# Nanobody design review: a Streptomyces sigma factor

The target was a sigma-70 family RNA polymerase sigma factor from Streptomyces.

Target sequence: MRRARISDIRIGFEAFCEANREPYVRYAEKWIDDLAEARRCVEAVFDALEPRWVSVLGTQSPAARVWKDLRAEAAHRTPDVGSPAGKFHAVLRDDQADIVLLHHDLRLPLERAARLMGLDRPIAQALLRGAERDLSERFEA

Starting nanobody, numbered sequentially along the chain: EVQLVESGGGVVQPGGSLRLSCVASRITSFIFVVAWYRQTPGNQRDWLATIQIDGSTKYADSVKGRFTVSRDNAKNTVYLQMNSLRPEDTALYYCRDLILDYWGQGTLVTVSS

In silico complex, binder last:
């Protein structure tokens, strides 16, 4: 078994960033409502991730770890509680709000939303159904 | 800035029917939990019906059996089908997204002989 070379680790990191940049920016935009700032948010997440990439790869779900960091950074940059993401997070648990935003608002297939969040498909489906039930109970009229 | 846009209002005789539509002003903005209201001059807006993301519905007693709310998520559109219209249904009709608190400008429905 060949040891991972520095160039292989860097290529893997760059591939992760390229694959996730667009959906991460679209998600961050639901918090920030400014495309340039949403892009800066995502790049800040990637910049902080780069020195930790090998450590993150050793975790149970690297995608879930990075997703948590993305949500925290986007929320930190959001002074206005009136953003779409802020409104959903005010009435739902964080993972519930995220799955609803990704699947319904951004119109991603559930499988893709699950992969972005580092969730197994059955867990993502249960999360989405629970969110829809909680919204129904909360908003009766 | 995202707003809702109602359409389908008009003049109809008593006993008639109309179908109202509610869409977001931006095609990329999904509408989540939508309620319909109506308002007559000098009065507050009255709640009529609510439709959830999953299509489940609730109705005010005053319109139950005559009005039906539905949605087509592929078209990102909510409808209000109004049947057996009466003169007292004359009002300005609004839709509202209850999560994001977006409103429309309203569409006028007039029921008269």
């Amino acid at each position: 078994m060949r040891r991972a070379r520095i160039s292989d680790i860097r290529i893997g990191f760059e591939a992760f960033c390229e694959a996730n940049r667009e959906p991460y920016v679209r998600y961050a935009e639901k918090w920030i409502d400014d495309l340039a700032e949403a892009r800066r948010c995502v790049e800040a997440v990637f910049d902080a991730l780069e020195p930790r990439w090998v450590s993150v790869l050793g975790t149970q779900s690297p995608a879930a770890r990075v997703w948590k960091d993305l949500r925290a950074e986007a929320a930190h940059r959001t002074p206005d509680v009136g953003s779409p993401a802020g409104k959903f997070h005010a009435v739902l648990r964080d993972d519930q709000a995220d799955i609803v935003l990704l699947h319904h608002d951004l119109r991603l297939p559930l499988e893709r939303a699950a992969r972005l969040m580092g969730l197994d498909r059955p867990i993502a489906q249960a999360l989405l159904r629970g969110a829809e039930r909680d919204l129904s109970e909360r908003f009766e009229a | 800035e995202v707003q809702l846009v109602e359409s389908g209002g008009g003049v109809v005789q008593p006993g008639g029917s109309l179908r109202l539509s509610c869409v977001a002003s931006r095609i990329t903005s999904f509408i989540f939990v939508v309620a319909w209201y109506r308002q007559t001059p000098g009065n507050q807006r009255d709640w009529l019906a609510t439709i959830q993301i999953d299509g489940s519905t609730k109705y005010a007693d005053s319109v139950k059996g005559r009005f039906t709310v539905s949605r087509d998520n592929a078209k990102n559109t909510v409808y209000l089908q109004m049947n057996s219209l009466r003169p007292e249904d004359t009002a300005l009709y609004y839709c509202r997204d209850l999560i994001l608190d977006y409103w429309g400008q309203g569409t006028l429905v007039t029921v008269s002989s």

All structures and binding effects described here were predicted by computation, and none was measured in an experiment.

## CDR1 and CDR3 contacts

The first mutant swapped T to H at position 28 and L to M at position 98. In CDR1, T28 had grazed target D105, while L98 in CDR3 had rested on target F139. The pair was predicted to be neutral, so the starting design remained the parent sequence. H28 brushed target K30 and D105, and M98 kept the F139 contact, as might be expected of another flexible, nonpolar side chain. Binder F32 and I53 gained contacts with target H104 and E132, respectively, without evident benefit.

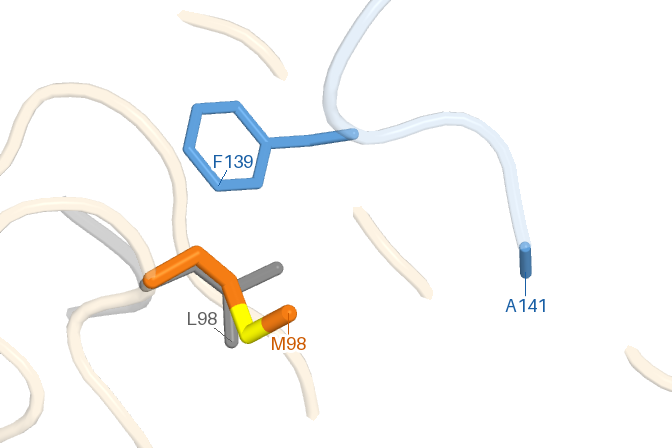
L to M at position 98 beside target F139 and A141, with the old side chain gray, the new one orange and target residues blue. Each close-up shows one of several predicted models, with close polar atoms joined by dashes; the description keeps to bonds found in a majority of the models.

Next came F to L at position 30 with L to R at position 100. F30 had lain against target H104 and D105. L100 had covered target P84, K87 and F88, with a hydrogen bond from its backbone to K87. This mutant scored below the parent sequence and yielded no reliable binding geometry. Arginine may have suited neither the nonpolar patch nor the positive charge of K87, though its effect was not isolated.

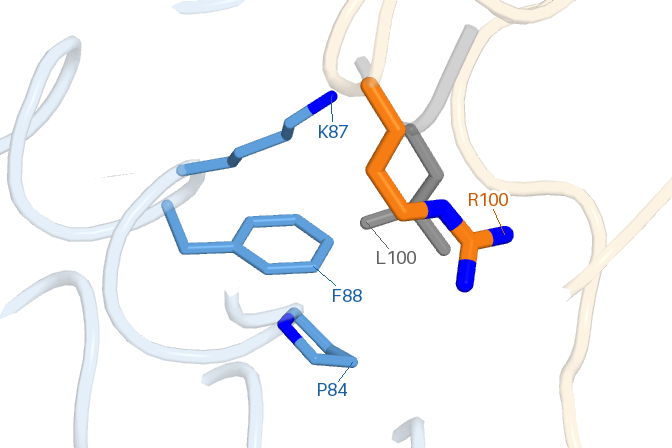
L to R at position 100, with target P84, K87 and F88.

## CDR2 beside target S136 and F139

A single swap, Q to F at position 52, replaced a glutamine that touched target S136 and hydrogen-bonded to the backbone of target F139. It was predicted to be tolerated, without gain, and was not kept. The ring lost the hydrogen bond but contacted target L135, S136 and F139, so added packing may have offset the loss.

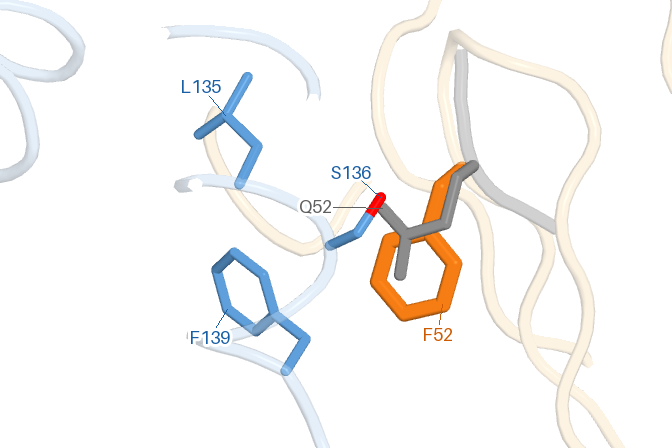
Q to F at position 52, with target L135, S136 and F139.

The same glutamine, with its S136 and F139 contacts, was then swapped Q to Y at position 52. The mutant scored about level with the parent sequence, which stayed in place. Tyrosine lay against both target residues and hydrogen-bonded to the F139 backbone, apparently doing much the same job as glutamine.

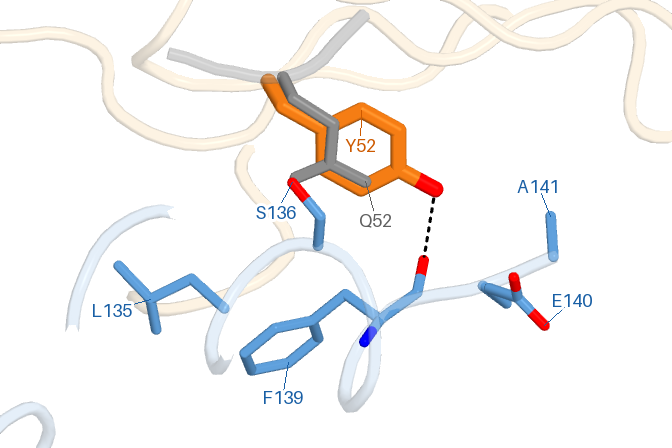
Q to Y at position 52, with target L135, S136, F139, E140 and A141.

## The loops around target F88, H104 and F139

In CDR3, I to G at position 99 accompanied L to H at position 100. I99 had nestled among target F88, L135 and F139, and L100 against target P84, K87 and F88. The combination was predicted to destabilize the complex. No dependable structure emerged, but removing one hydrophobic side chain and making its neighbor more polar plausibly left this patch poorly covered.

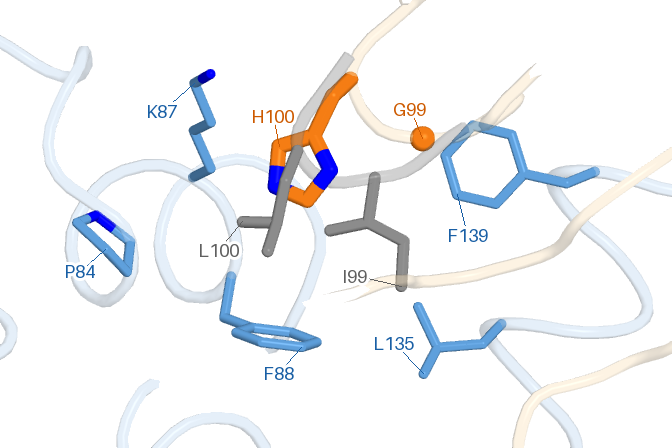
I to G at position 99 and L to H at position 100, with target P84, K87, F88, L135 and F139.

Another mutant combined F to L at position 32 with Q to K at position 52. F32 had contacted target F88, V100 and D105, and Q52 had engaged target S136 and the F139 backbone. These swaps were predicted to be deleterious, and the new contacts were uncertain. Losing the aromatic surface, adding a charge, or both could have been responsible.

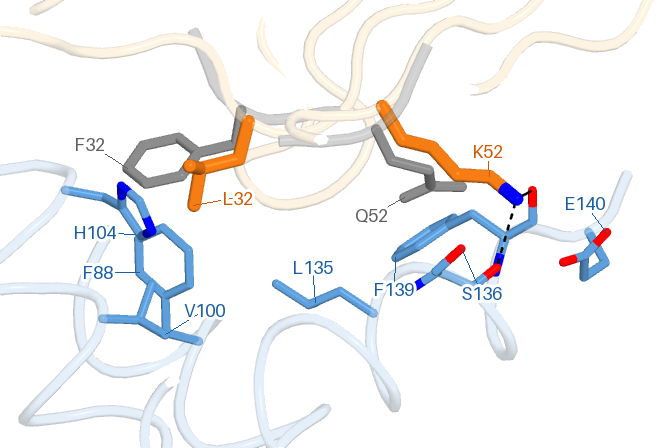
F to L at position 32 and Q to K at position 52, with target residues including F88, V100, S136 and F139.

Within CDR2, I to S at position 53 was paired with K to V at position 58. I53 had leaned on target H104, and K58 had formed a salt bridge with target E140. The mutant scored far below the parent sequence and could not be placed reliably on the target. Giving up nonpolar packing and a charge pair together may explain this, but their separate costs were unknown.

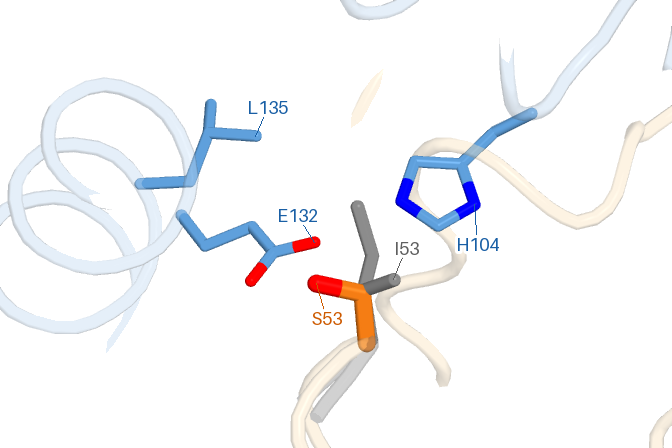
I to S at position 53, overlaid on the parent sequence's pose, with target H104, E132 and L135.

T to R at position 50 was tried with L to M at position 100. T50, in CDR2, had only skimmed target F139 and A141, whereas L100 had sat on target P84, K87 and F88. Together they were predicted to be damaging. With no trustworthy geometry, crowding by the long arginine and a poorer fit of methionine both remained possible.

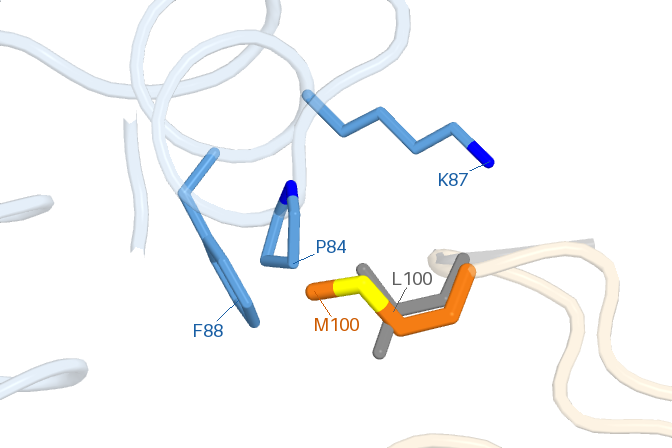
L to M at position 100, with target P84, K87 and F88.

The following mutant carried I to F at position 27 and T to Y at position 50. I27, in CDR1, had made no consistent target contact, and T50 had lightly touched target F139 and A141. It scored below the parent sequence, with its placement unresolved. Both mutants with a bulky residue at position 50 thus lost ground, suggesting limited room there, although each carried a second swap.

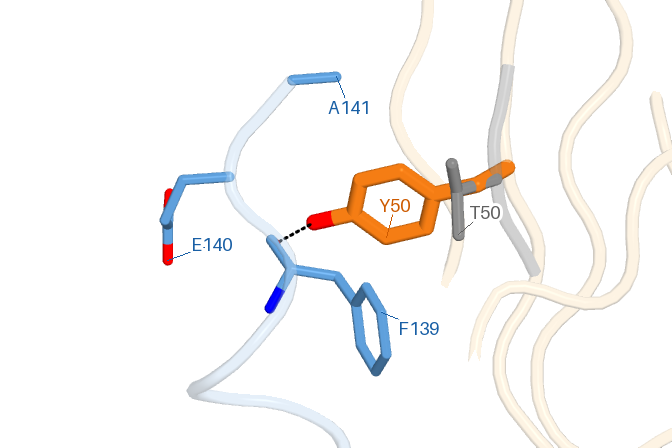
T to Y at position 50, with target F139, E140 and A141.

F to L at position 30 returned alongside L to V at position 98. The original residues had met target H104 and D105, and target F139, respectively. The pair was predicted to be deleterious and gave no convincing pose. The shorter valine may have struggled to reach F139, or leucine may have fitted position 30 poorly.

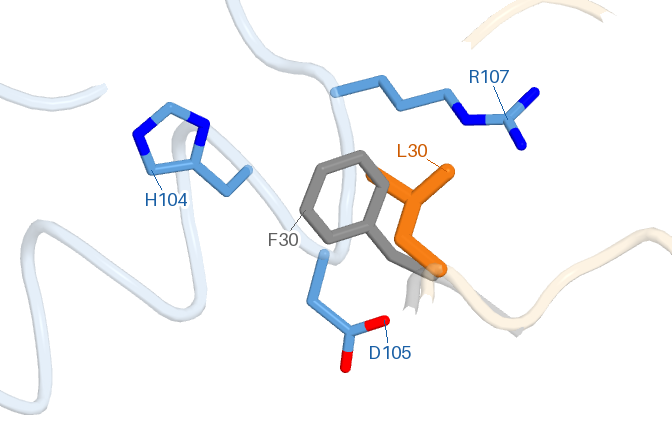
F to L at position 30, with target H104, D105 and R107.

F to Y at position 32 was combined with L to D at position 100. Both old side chains had touched target F88, with F32 also reaching target V100 and D105, and L100 target P84 and K87. This mutant was predicted to destabilize the complex. Its contacts could not be assigned, but burying a hydroxyl or carboxylate near F88 would probably be costly, even with K87 nearby.

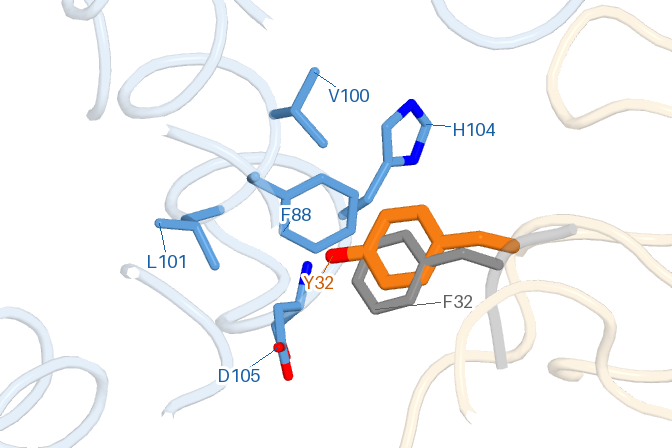
F to Y at position 32, with target F88, V100, L101, H104 and D105.

On its own, I to W at position 99 changed the residue lodged among target F88, L135 and F139. The swap was predicted to be damaging, and no reliable pose resulted. Since tryptophan is also hydrophobic, its size or shape was the likely problem.

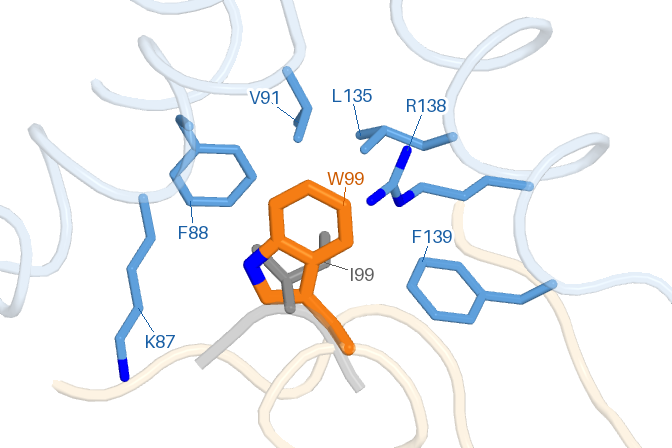
I to W at position 99, with target K87, F88, V91, L135, R138 and F139.

## The target's C-terminal end and the D105 region

S to R at position 56 came with L to K at position 98. S56, in CDR2, had brushed target S136, and L98 had rested on target F139. The mutant was predicted to be beneficial and became the parent sequence. R56 still only grazed S136, while K98 kept the F139 contact and added a hydrogen bond to the backbone of target A141. Lysine's hydrocarbon stem and charged tip plausibly suited an aromatic ring beside the chain's end, although neither swap was tested alone.

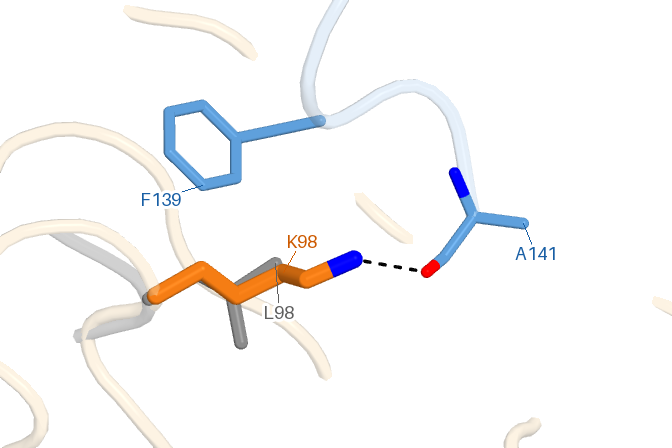
L to K at position 98, with target F139 and A141.

On that background, F to I at position 30 was joined by K to N at position 58. F30 had contacted target H104 and D105, and K58 had both touched and salt-bridged target E140. The result scored above the parent sequence and replaced it. I30 retained only the D105 contact, and N58 touched E140 without a salt bridge. Elsewhere, binder D54 gained contact with target E132, and binder I99 with target K87. These contacts did not clearly explain the gain, but neither the ring nor the salt bridge appeared essential.

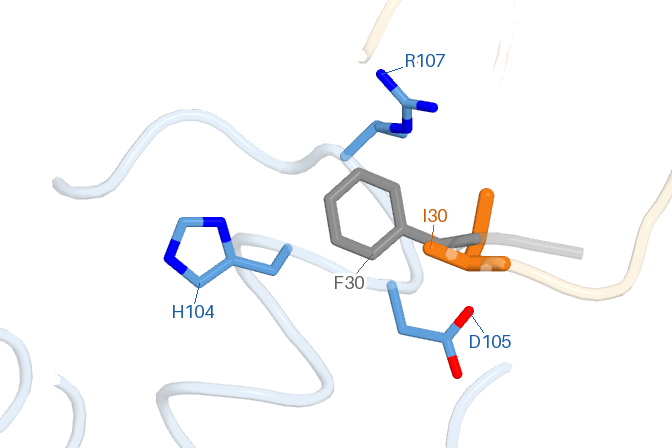
F to I at position 30, with target H104, D105 and R107.

Q to F at position 52 was revisited with D to T at position 54. Q52 had touched target S136 and bonded to the F139 backbone, while D54 had sat against the like-charged target E132. This mutant scored below the parent sequence and was dropped. F52 met S136 and F139 without the hydrogen bond, and T54 still touched E132. New hydrogen bonds linked binder S29 to target K30 and the binder I30 backbone to target D105, while binder N58 traded packing on target E140 for a bond to its backbone. The contacts left the decline unexplained, especially as F52 alone had been tolerated in the starting design.

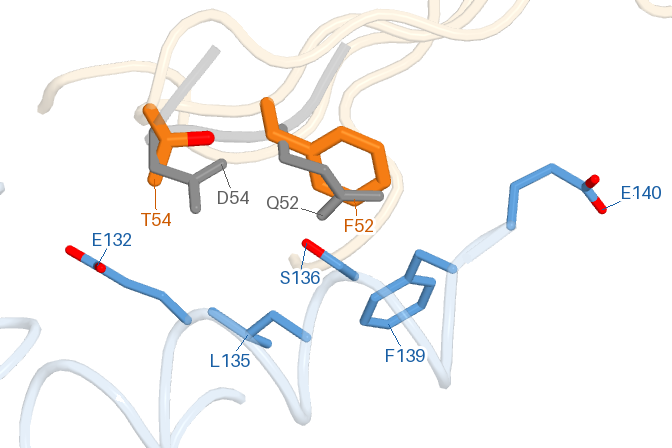
Q to F at position 52 and D to T at position 54, with target E132, L135, S136, F139 and E140.

I to N at position 30 altered a residue that had simply rested against target D105. The swap was predicted to be strongly advantageous and was carried forward. N30 hydrogen-bonded to the backbone and side chain of D105 and to target R107. Binder framework residue N76 also bonded to R107, and binder I53 reached target F88. Meanwhile, binder I99 lost contact with target K87 and L135, and binder L100 lost its backbone bond to K87. An amide can both donate and accept hydrogen bonds, which probably matched this polar site well enough to outweigh those losses.

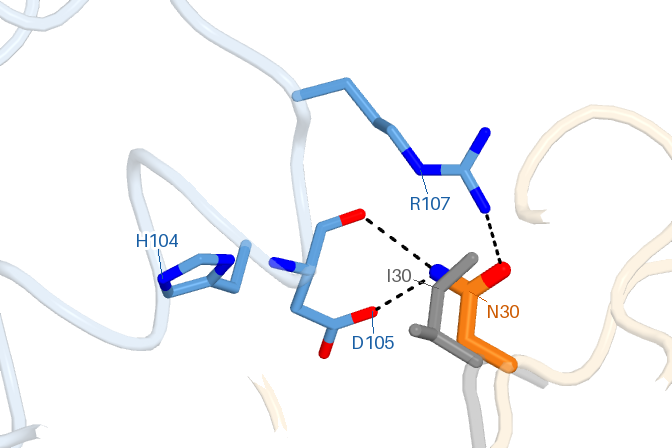
I to N at position 30, with target H104, D105 and R107.

## The interface as a whole

That mutant was the best design overall. It differed from the start by N30, R56, N58 and K98, scored far above it, and had a confidently predicted interface.

Final sequence: EVQLVESGGGVVQPGGSLRLSCVASRITSNIFVVAWYRQTPGNQRDWLATIQIDGRTNYADSVKGRFTVSRDNAKNTVYLQMNSLRPEDTALYYCRDKILDYWGQGTLVTVSS

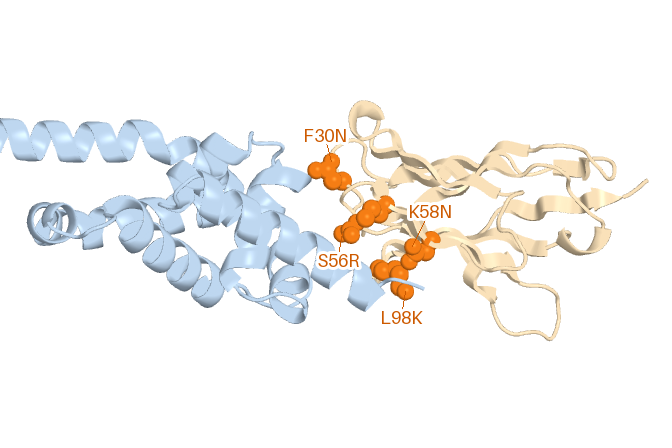
The whole final complex, with the target pale blue, the binder pale orange and side chains that differ from the start as orange spheres.

The predictions favored a hydrophobic center with polar edges. Binder F32, I53 and I99 gathered around target F88, binder V33 and I99 met target F139, and binder L100 covered target P84 and K87. At one edge, the clearest preference was for asparagine at position 30, bonding to target D105 and R107, with framework N73 and N76 also engaging R107. At the other, binder Q52, T50 and K98 bonded to the target backbone at F139, E140 and A141, respectively. Lysine at position 98 offered both packing and a polar tip, and position 52 tolerated aromatic rings in the starting design.

The predictions disfavored tryptophan at position 99. With less certainty, because the swaps came in pairs, they also argued against glycine at 99, bulky residues at 50, serine at 53, leucine at 30, and replacing binder F32 or L100, particularly with anything polar or charged.